Engineer: The target is a putative quinol monooxygenase from Phyllobacteriaceae: MTSTVGWFIQAEIRSGKLDALKDLISEMCARSRDNEPGTIAYEWLISADGTTGHLHERYADSDAALTHLASFGENFAERFMPLVGALNMSVYGSPSEALSRELADMEPVYFEKVDGFAR

The starting nanobody, numbered sequentially along its chain, is: QVQLVESGGGSAQPGGSLRLSCAVSGSTFRIIAVGWFRQAPGKQRELVARISVRILYLNYADSVKGRFTISRDNGWNTVYLQSNSLKPEDSAVYYCNVLDNRGSDSEGVDYWGQGTQVTVSS

Computed backbone of the complex, before any changes:
Amino acid sequence: MTSTVGWFIQAEIRSGKLDALKDLISEMCARSRDNEPGTIAYEWLISADGTTGHLHERYADSDAALTHLASFGENFAERFMPLVGALNMSVYGSPSEALSRELADMEPVYFEKVDGFAR
Amino acid sequence: QVQLVESGGGSAQPGGSLRLSCAVSGSTFRIIAVGWFRQAPGKQRELVARISVRILYLNYADSVKGRFTISRDNGWNTVYLQSNSLKPEDSAVYYCNVLDNRGSDSEGVDYWGQGTQVTVSS
């Protein structure tokens, strides 16, 4: 069985930044879809009032997650961070120590997998 | 192998400012985070400000938010801490820190500078 990992991020969307964020989301989704076979789910959702974003991510393993994080840092982080305020993160599964260290500063809440499936 | 040299410490009046610098030299493999910690006498070393290099996430201690700003040059050769609106409780030895994810060892390695004293008069 693979050691899949995933996470949920809730993001405040800064006032006036929603359209810019949507444009960046399209770019981020396309890059991961086209270049990251180990990123198995990458879904952005926006609240009805446009103030909150939800991001659900799932990775085949911790190395796939690290590959995604490297691409995010290189291509998107400087454009992304000014569009959002507070970020809250929940991490799912059994991340490797290397992945956990990369995520530590976000102070994620960790959840172990009990059961479930995805098609 | 990694050397961290802090500078810019000294004395300040309450409400004053100091700019700390940390020169990073030697070879790193994969820097995960860079930042500043501080330790006052009789207290544990605490985080002041840190940058997660991969995602550029900025983490500040609540006690310094809005007053301190961490920054760096493009090559990550120098890390800065602009410390404004200083208070006596900011008095401490400030340490530069680099967390590096060494090669075949997945366990990260912390590198620390020697520290620079910041003293804010009461």

Every structure and binding effect here is computed, not measured.

What happens with the binder changes I32→L, S52→G, N59→L and E107→K?

Analyst: Predicted binding is weaker. In the starting design, I32 in CDR1 rests against the target's R101 and E102, while the other three only graze the target. The mutant has no reliable modelled position, and no single change can be blamed.

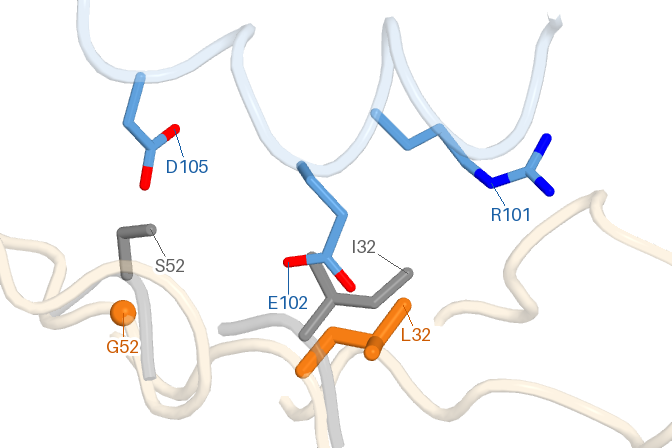
I32→L and S52→G are overlaid on the starting pose near target R101, E102 and D105, with old side chains gray, new ones orange and target residues blue. In every panel, a dashed line is a polar contact in that particular model; the text follows the consensus of the predictions, so the two can differ.

Engineer: What about I55→K, in CDR2?

Analyst: It is less likely to bind, by the model. I55 lies against the target's F72 and M106, both hydrophobic. The lysine mutant cannot be placed with confidence, plausibly because burying a charge there is costly.

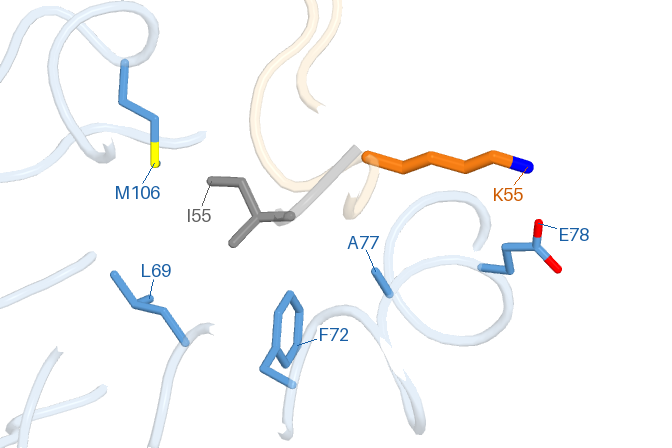
I55→K is overlaid on the starting pose near target F72 and M106.

Engineer: And I51→A, in the same loop?

Analyst: That is expected to reduce affinity. I51 has no steady contact with the target and the mutant's placement is uncertain, so contacts don't explain it. The isoleucine may support the loop's shape.

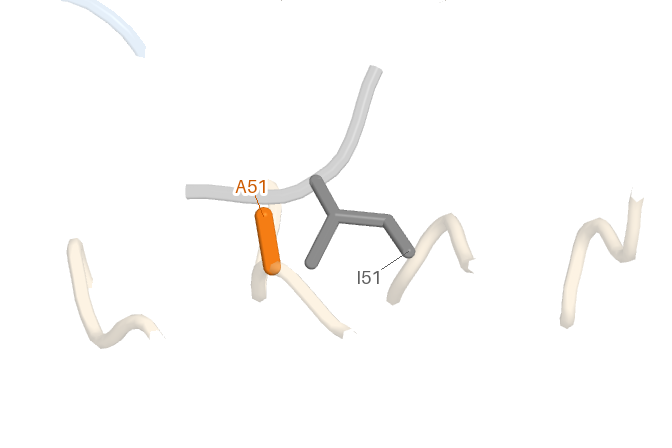
I51→A is shown, with no target residue close enough to draw.

Engineer: How do I32→F, R50→F, S106→Q and G108→Y fare together?

Analyst: The mutant is predicted to bind more weakly. It gives up the salt bridge from binder R50 to target D105. It also adds bulk around target R101, which the binder's I32 leans on, S106 holds through a backbone hydrogen bond, and G108 brushes. Lost charge pairing or crowding could be responsible, but no clear bound arrangement emerges.

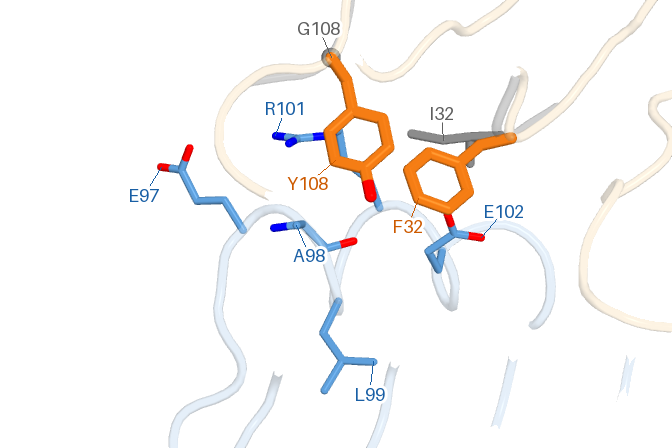
I32→F and G108→Y are overlaid on the starting pose near target A98, R101 and E102.

Engineer: What does Y57→P do in CDR2?

Analyst: It weakens predicted binding. The tyrosine spans the target's L87, D105 and M106, whereas the proline's contacts are unresolved. Proline restricts the backbone and lacks an amide hydrogen, so it may distort the loop.

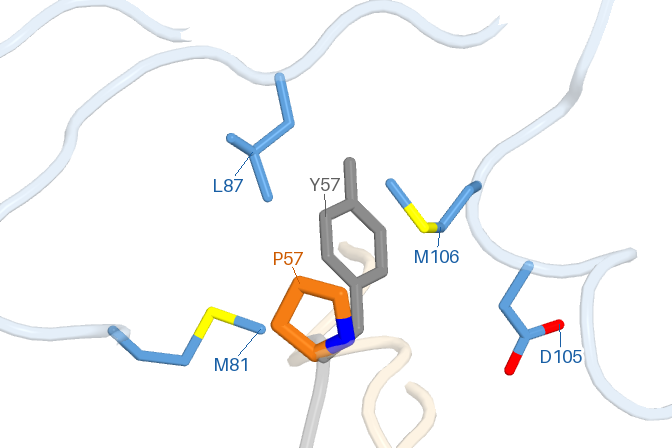
Y57→P is overlaid on the starting pose near target L87, D105 and M106.

Engineer: And Y57→T?

Analyst: This mutant is predicted to bind more tightly and becomes the incumbent. Of the tyrosine's target partners, threonine keeps only D105, which binder S52 now also presses against. Binder R54 loses its backbone hydrogen bond with target G73, and binder I55 loses contact with target F72. These mostly lost contacts don't explain the gain, but they suggest that proline's problem goes beyond the missing ring.

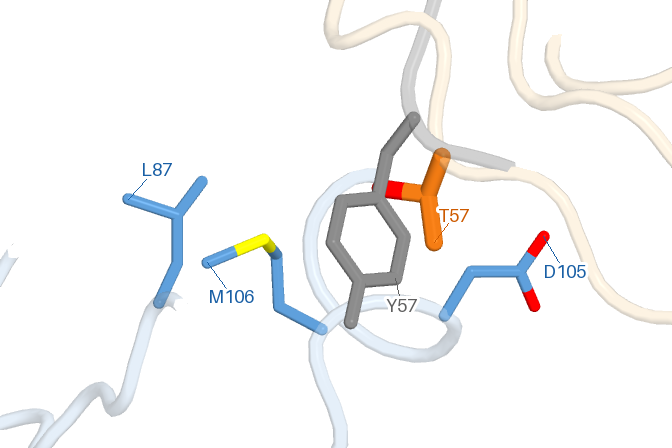
Y57→T is shown with target L87, D105 and M106.

Engineer: What about R54→Y, also in CDR2?

Analyst: Predicted binding is much weaker. R54 lies along the target's L69 and A70 and forms a salt bridge with its E102. Tyrosine offers a packing surface but no positive charge, which may be why the mutant finds no convincing fit.

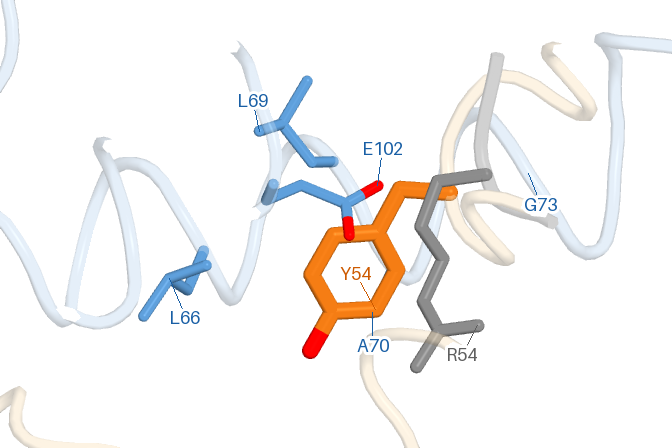
R54→Y is shown with target L69, A70, G73 and E102.

Engineer: How does I32→V do?

Analyst: It is expected to enhance affinity greatly, and V32 joins T57 in the incumbent. Isoleucine touches the target's R101 and E102, while valine, one carbon smaller, touches just E102. Less bulk may let the binder settle better against this helix, though the contacts hardly account for so large an effect.

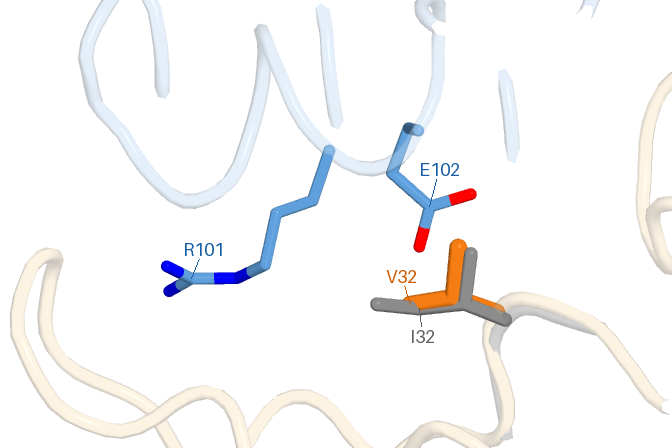
I32→V is shown with target R101 and E102.

Engineer: What comes of I55→H?

Analyst: By the model, it is far less likely to bind. The incumbent's I55 sits against target M106, and the histidine mutant has no dependable placement. As with lysine, a more polar side chain seems ill suited to this hydrophobic patch.

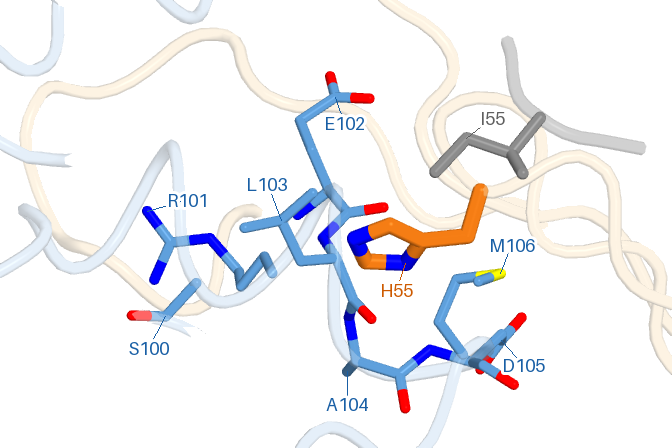
I55→H is overlaid on the incumbent's pose near target E102, L103 and M106.

Engineer: And next door, L56→I?

Analyst: Predicted binding becomes far weaker. L56 nestles against the target's A77 and E78, and where the mutant would sit is unclear. Both side chains are hydrophobic and equal in size, so shape is the likely issue: isoleucine branches closer to the backbone.

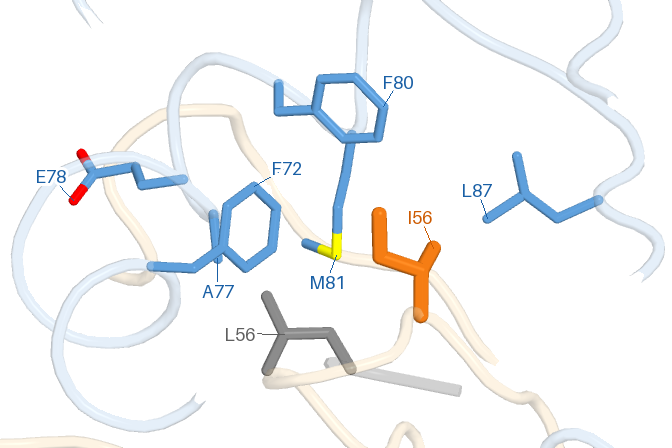
L56→I is shown with target A77, E78 and M81.

Engineer: In CDR3, what about L99→A, S104→G, S106→H and G108→N?

Analyst: Together they are expected to reduce affinity sharply. Binder L99 rests on target R101, while the other three positions only skim the target's E97, A98 and R101 in the incumbent. Shortening the leucine could remove support, and histidine and asparagine could crowd the helix. The modelled complex is too uncertain to say which matters.

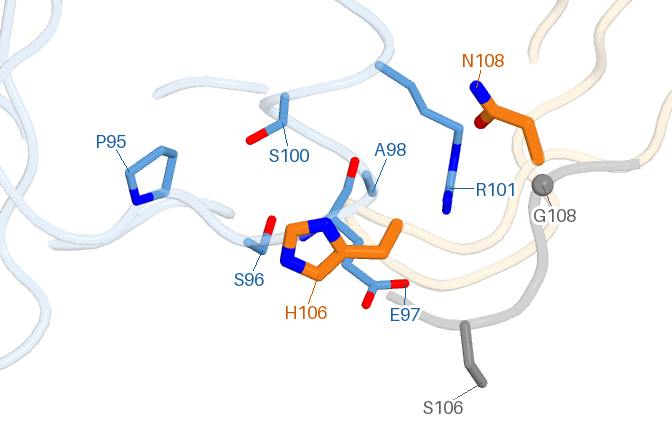
S106→H and G108→N are overlaid on the incumbent's pose near target E97, A98 and R101.

Engineer: What about R50→P, R54→Q, T57→N and E107→K?

Analyst: That mutant is predicted to bind much more weakly, with no trustworthy bound position. It removes the charges that pair binder R50 with target D105 and binder R54 with target E102. That is a plausible cause, but it also adds a proline to CDR2 and replaces T57, which touches target D105, and E107, which grazes target R101.

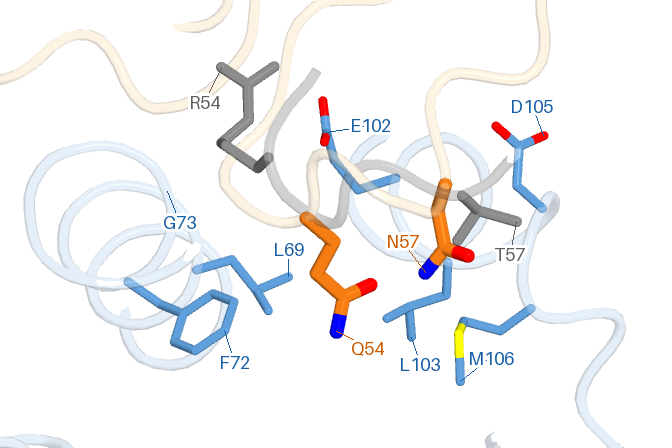
R54→Q and T57→N are shown with target L69, E102, D105 and M106.

Engineer: And R50→E, R54→L, N101→F and G108→D?

Analyst: Binding is far less likely, by the model. Both arginines go again, and glutamate could repel target D105. Phenylalanine cannot reproduce the hydrogen bonds from binder N101 to target R101 and the backbone of target A98, while binder G108 has little contact to lose. The new contacts are unresolved, and the effects cannot be separated.

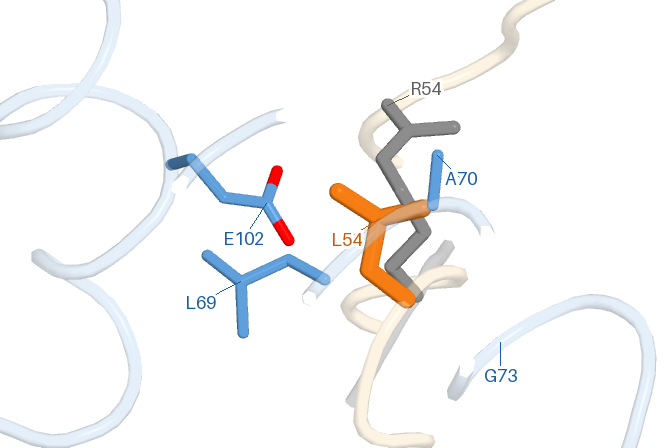
R54→L is shown with target L69, A70, G73 and E102.

Engineer: How about I55→L, T57→Y, N59→V and S106→G?

Analyst: Predicted binding is stronger, and all four changes enter the incumbent. L55 keeps target M106 and regains target F72. The restored Y57 reaches the target's L87 and M106 as well as D105. V59 sits against target D105, which asparagine only brushes, and G106 turns a glancing contact into a backbone hydrogen bond with target R101. Binder S52 no longer presses on target D105.

Fuller hydrophobic coverage may help, but no change earns the credit alone. Threonine beats tyrosine at binder position 57 in the starting design, so tyrosine may depend on its new neighbours or simply be carried by them.

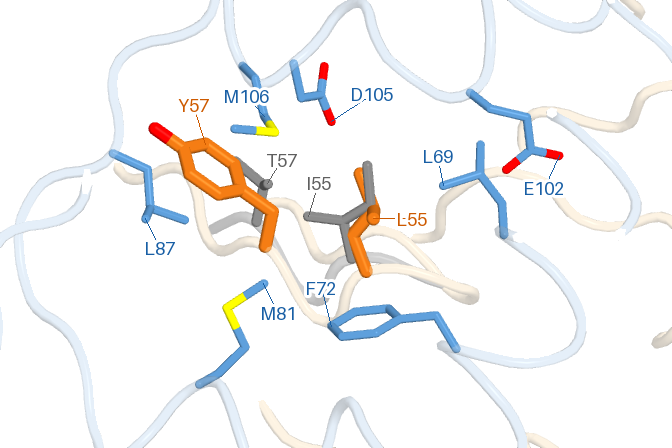
I55→L and T57→Y are shown with target F72, L87, D105 and M106.

Engineer: What does V32→T do?

Analyst: It is expected to reduce affinity. Threonine keeps valine's contact with target E102 and adds a hydrogen bond to it, while binder R54 loses contact with target G73. The new bond may not repay the cost of stripping water from the hydroxyl.

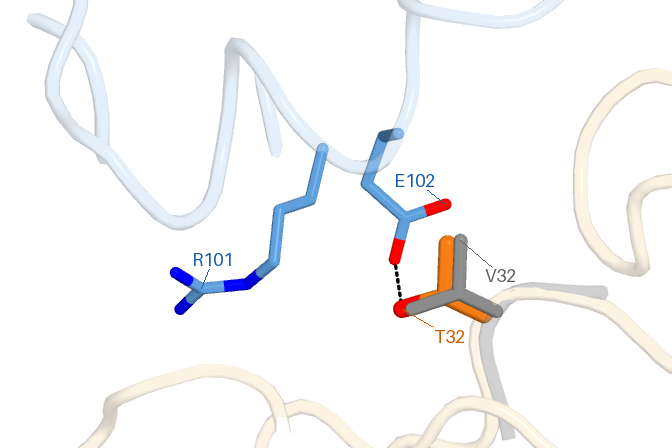
V32→T is shown with target R101 and E102.

Engineer: And A33→D, R50→N, L56→N and Y57→K?

Analyst: This mutant is predicted to bind far more weakly and cannot be placed reliably. Aspartate replaces an alanine that just reaches target D105, while binder R50's salt bridge to that residue disappears. Polar side chains also replace binder L56, on target A77 and E78, and binder Y57, on target L87, D105 and M106. Repulsion and lost packing could both contribute.

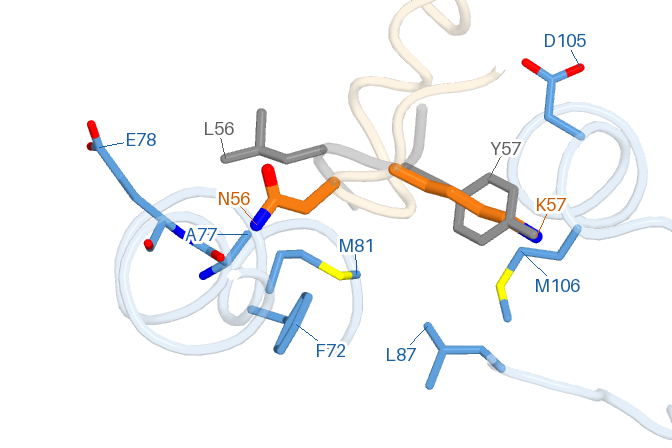
L56→N and Y57→K are overlaid on the incumbent's pose near target A77, E78, L87 and M106.

Engineer: What about A33→E alone, in CDR1?

Analyst: Predicted binding is much weaker. Where alanine makes only light contact with target D105, glutamate brings a second negative charge close to it, so repulsion is the likely reason.

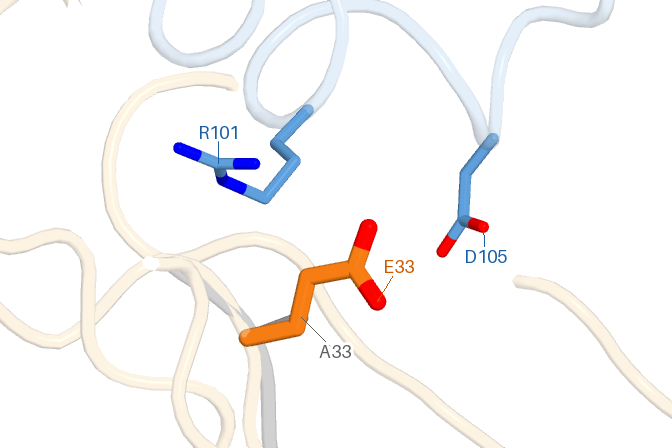
A33→E is shown with target R101 and D105.

Engineer: Which design comes out best?

Analyst: The incumbent carrying I32→V, I55→L, N59→V and S106→G, with position 57 back at tyrosine. It is predicted to bind far more tightly than the start, through a confidently modelled interface. Its sequence is: QVQLVESGGGSAQPGGSLRLSCAVSGSTFRIVAVGWFRQAPGKQRELVARISVRLLYLVYADSVKGRFTISRDNGWNTVYLQSNSLKPEDSAVYYCNVLDNRGSDGEGVDYWGQGTQVTVSS

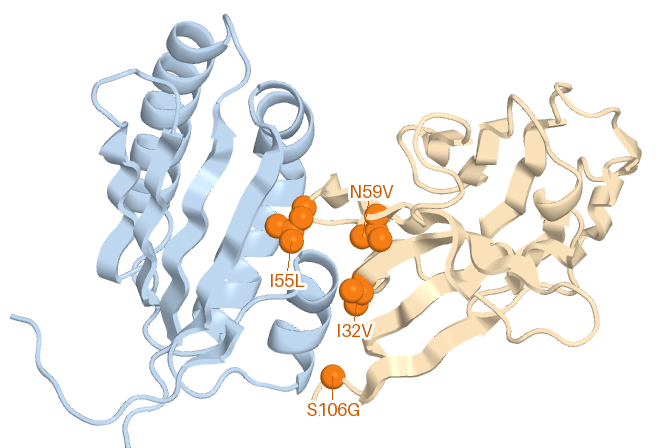
The final complex is shown with the target pale blue, the binder pale orange and side chains that differ from the start as orange spheres.

Engineer: What does this target want from a binder?

Analyst: The predictions favor a CDR2 that combines positive charge with hydrophobic packing. Arginines at binder positions 50 and 54 pair with target D105 and E102, though only position 54 is changed on its own. Binder position 55 suits an aliphatic side chain against target F72 and M106, and position 56 prefers leucine against target A77 and E78. Binder position 57 accepts threonine or tyrosine, and V59 adds contact with target D105.

In CDR1, they favor small nonpolar residues: valine at 32 and alanine at 33. In CDR3, the best design holds target R101 through packing from binder L99 and hydrogen bonds from binder N101 and G106, though none of these is tested alone.

In the binder, the predictions argue against acidic residues near target D105, losing the arginines, lysine or histidine at 55, proline at 57 and alanine at 51. Even close substitutes, isoleucine for leucine at 56 or threonine for valine at 32, are expected to reduce affinity.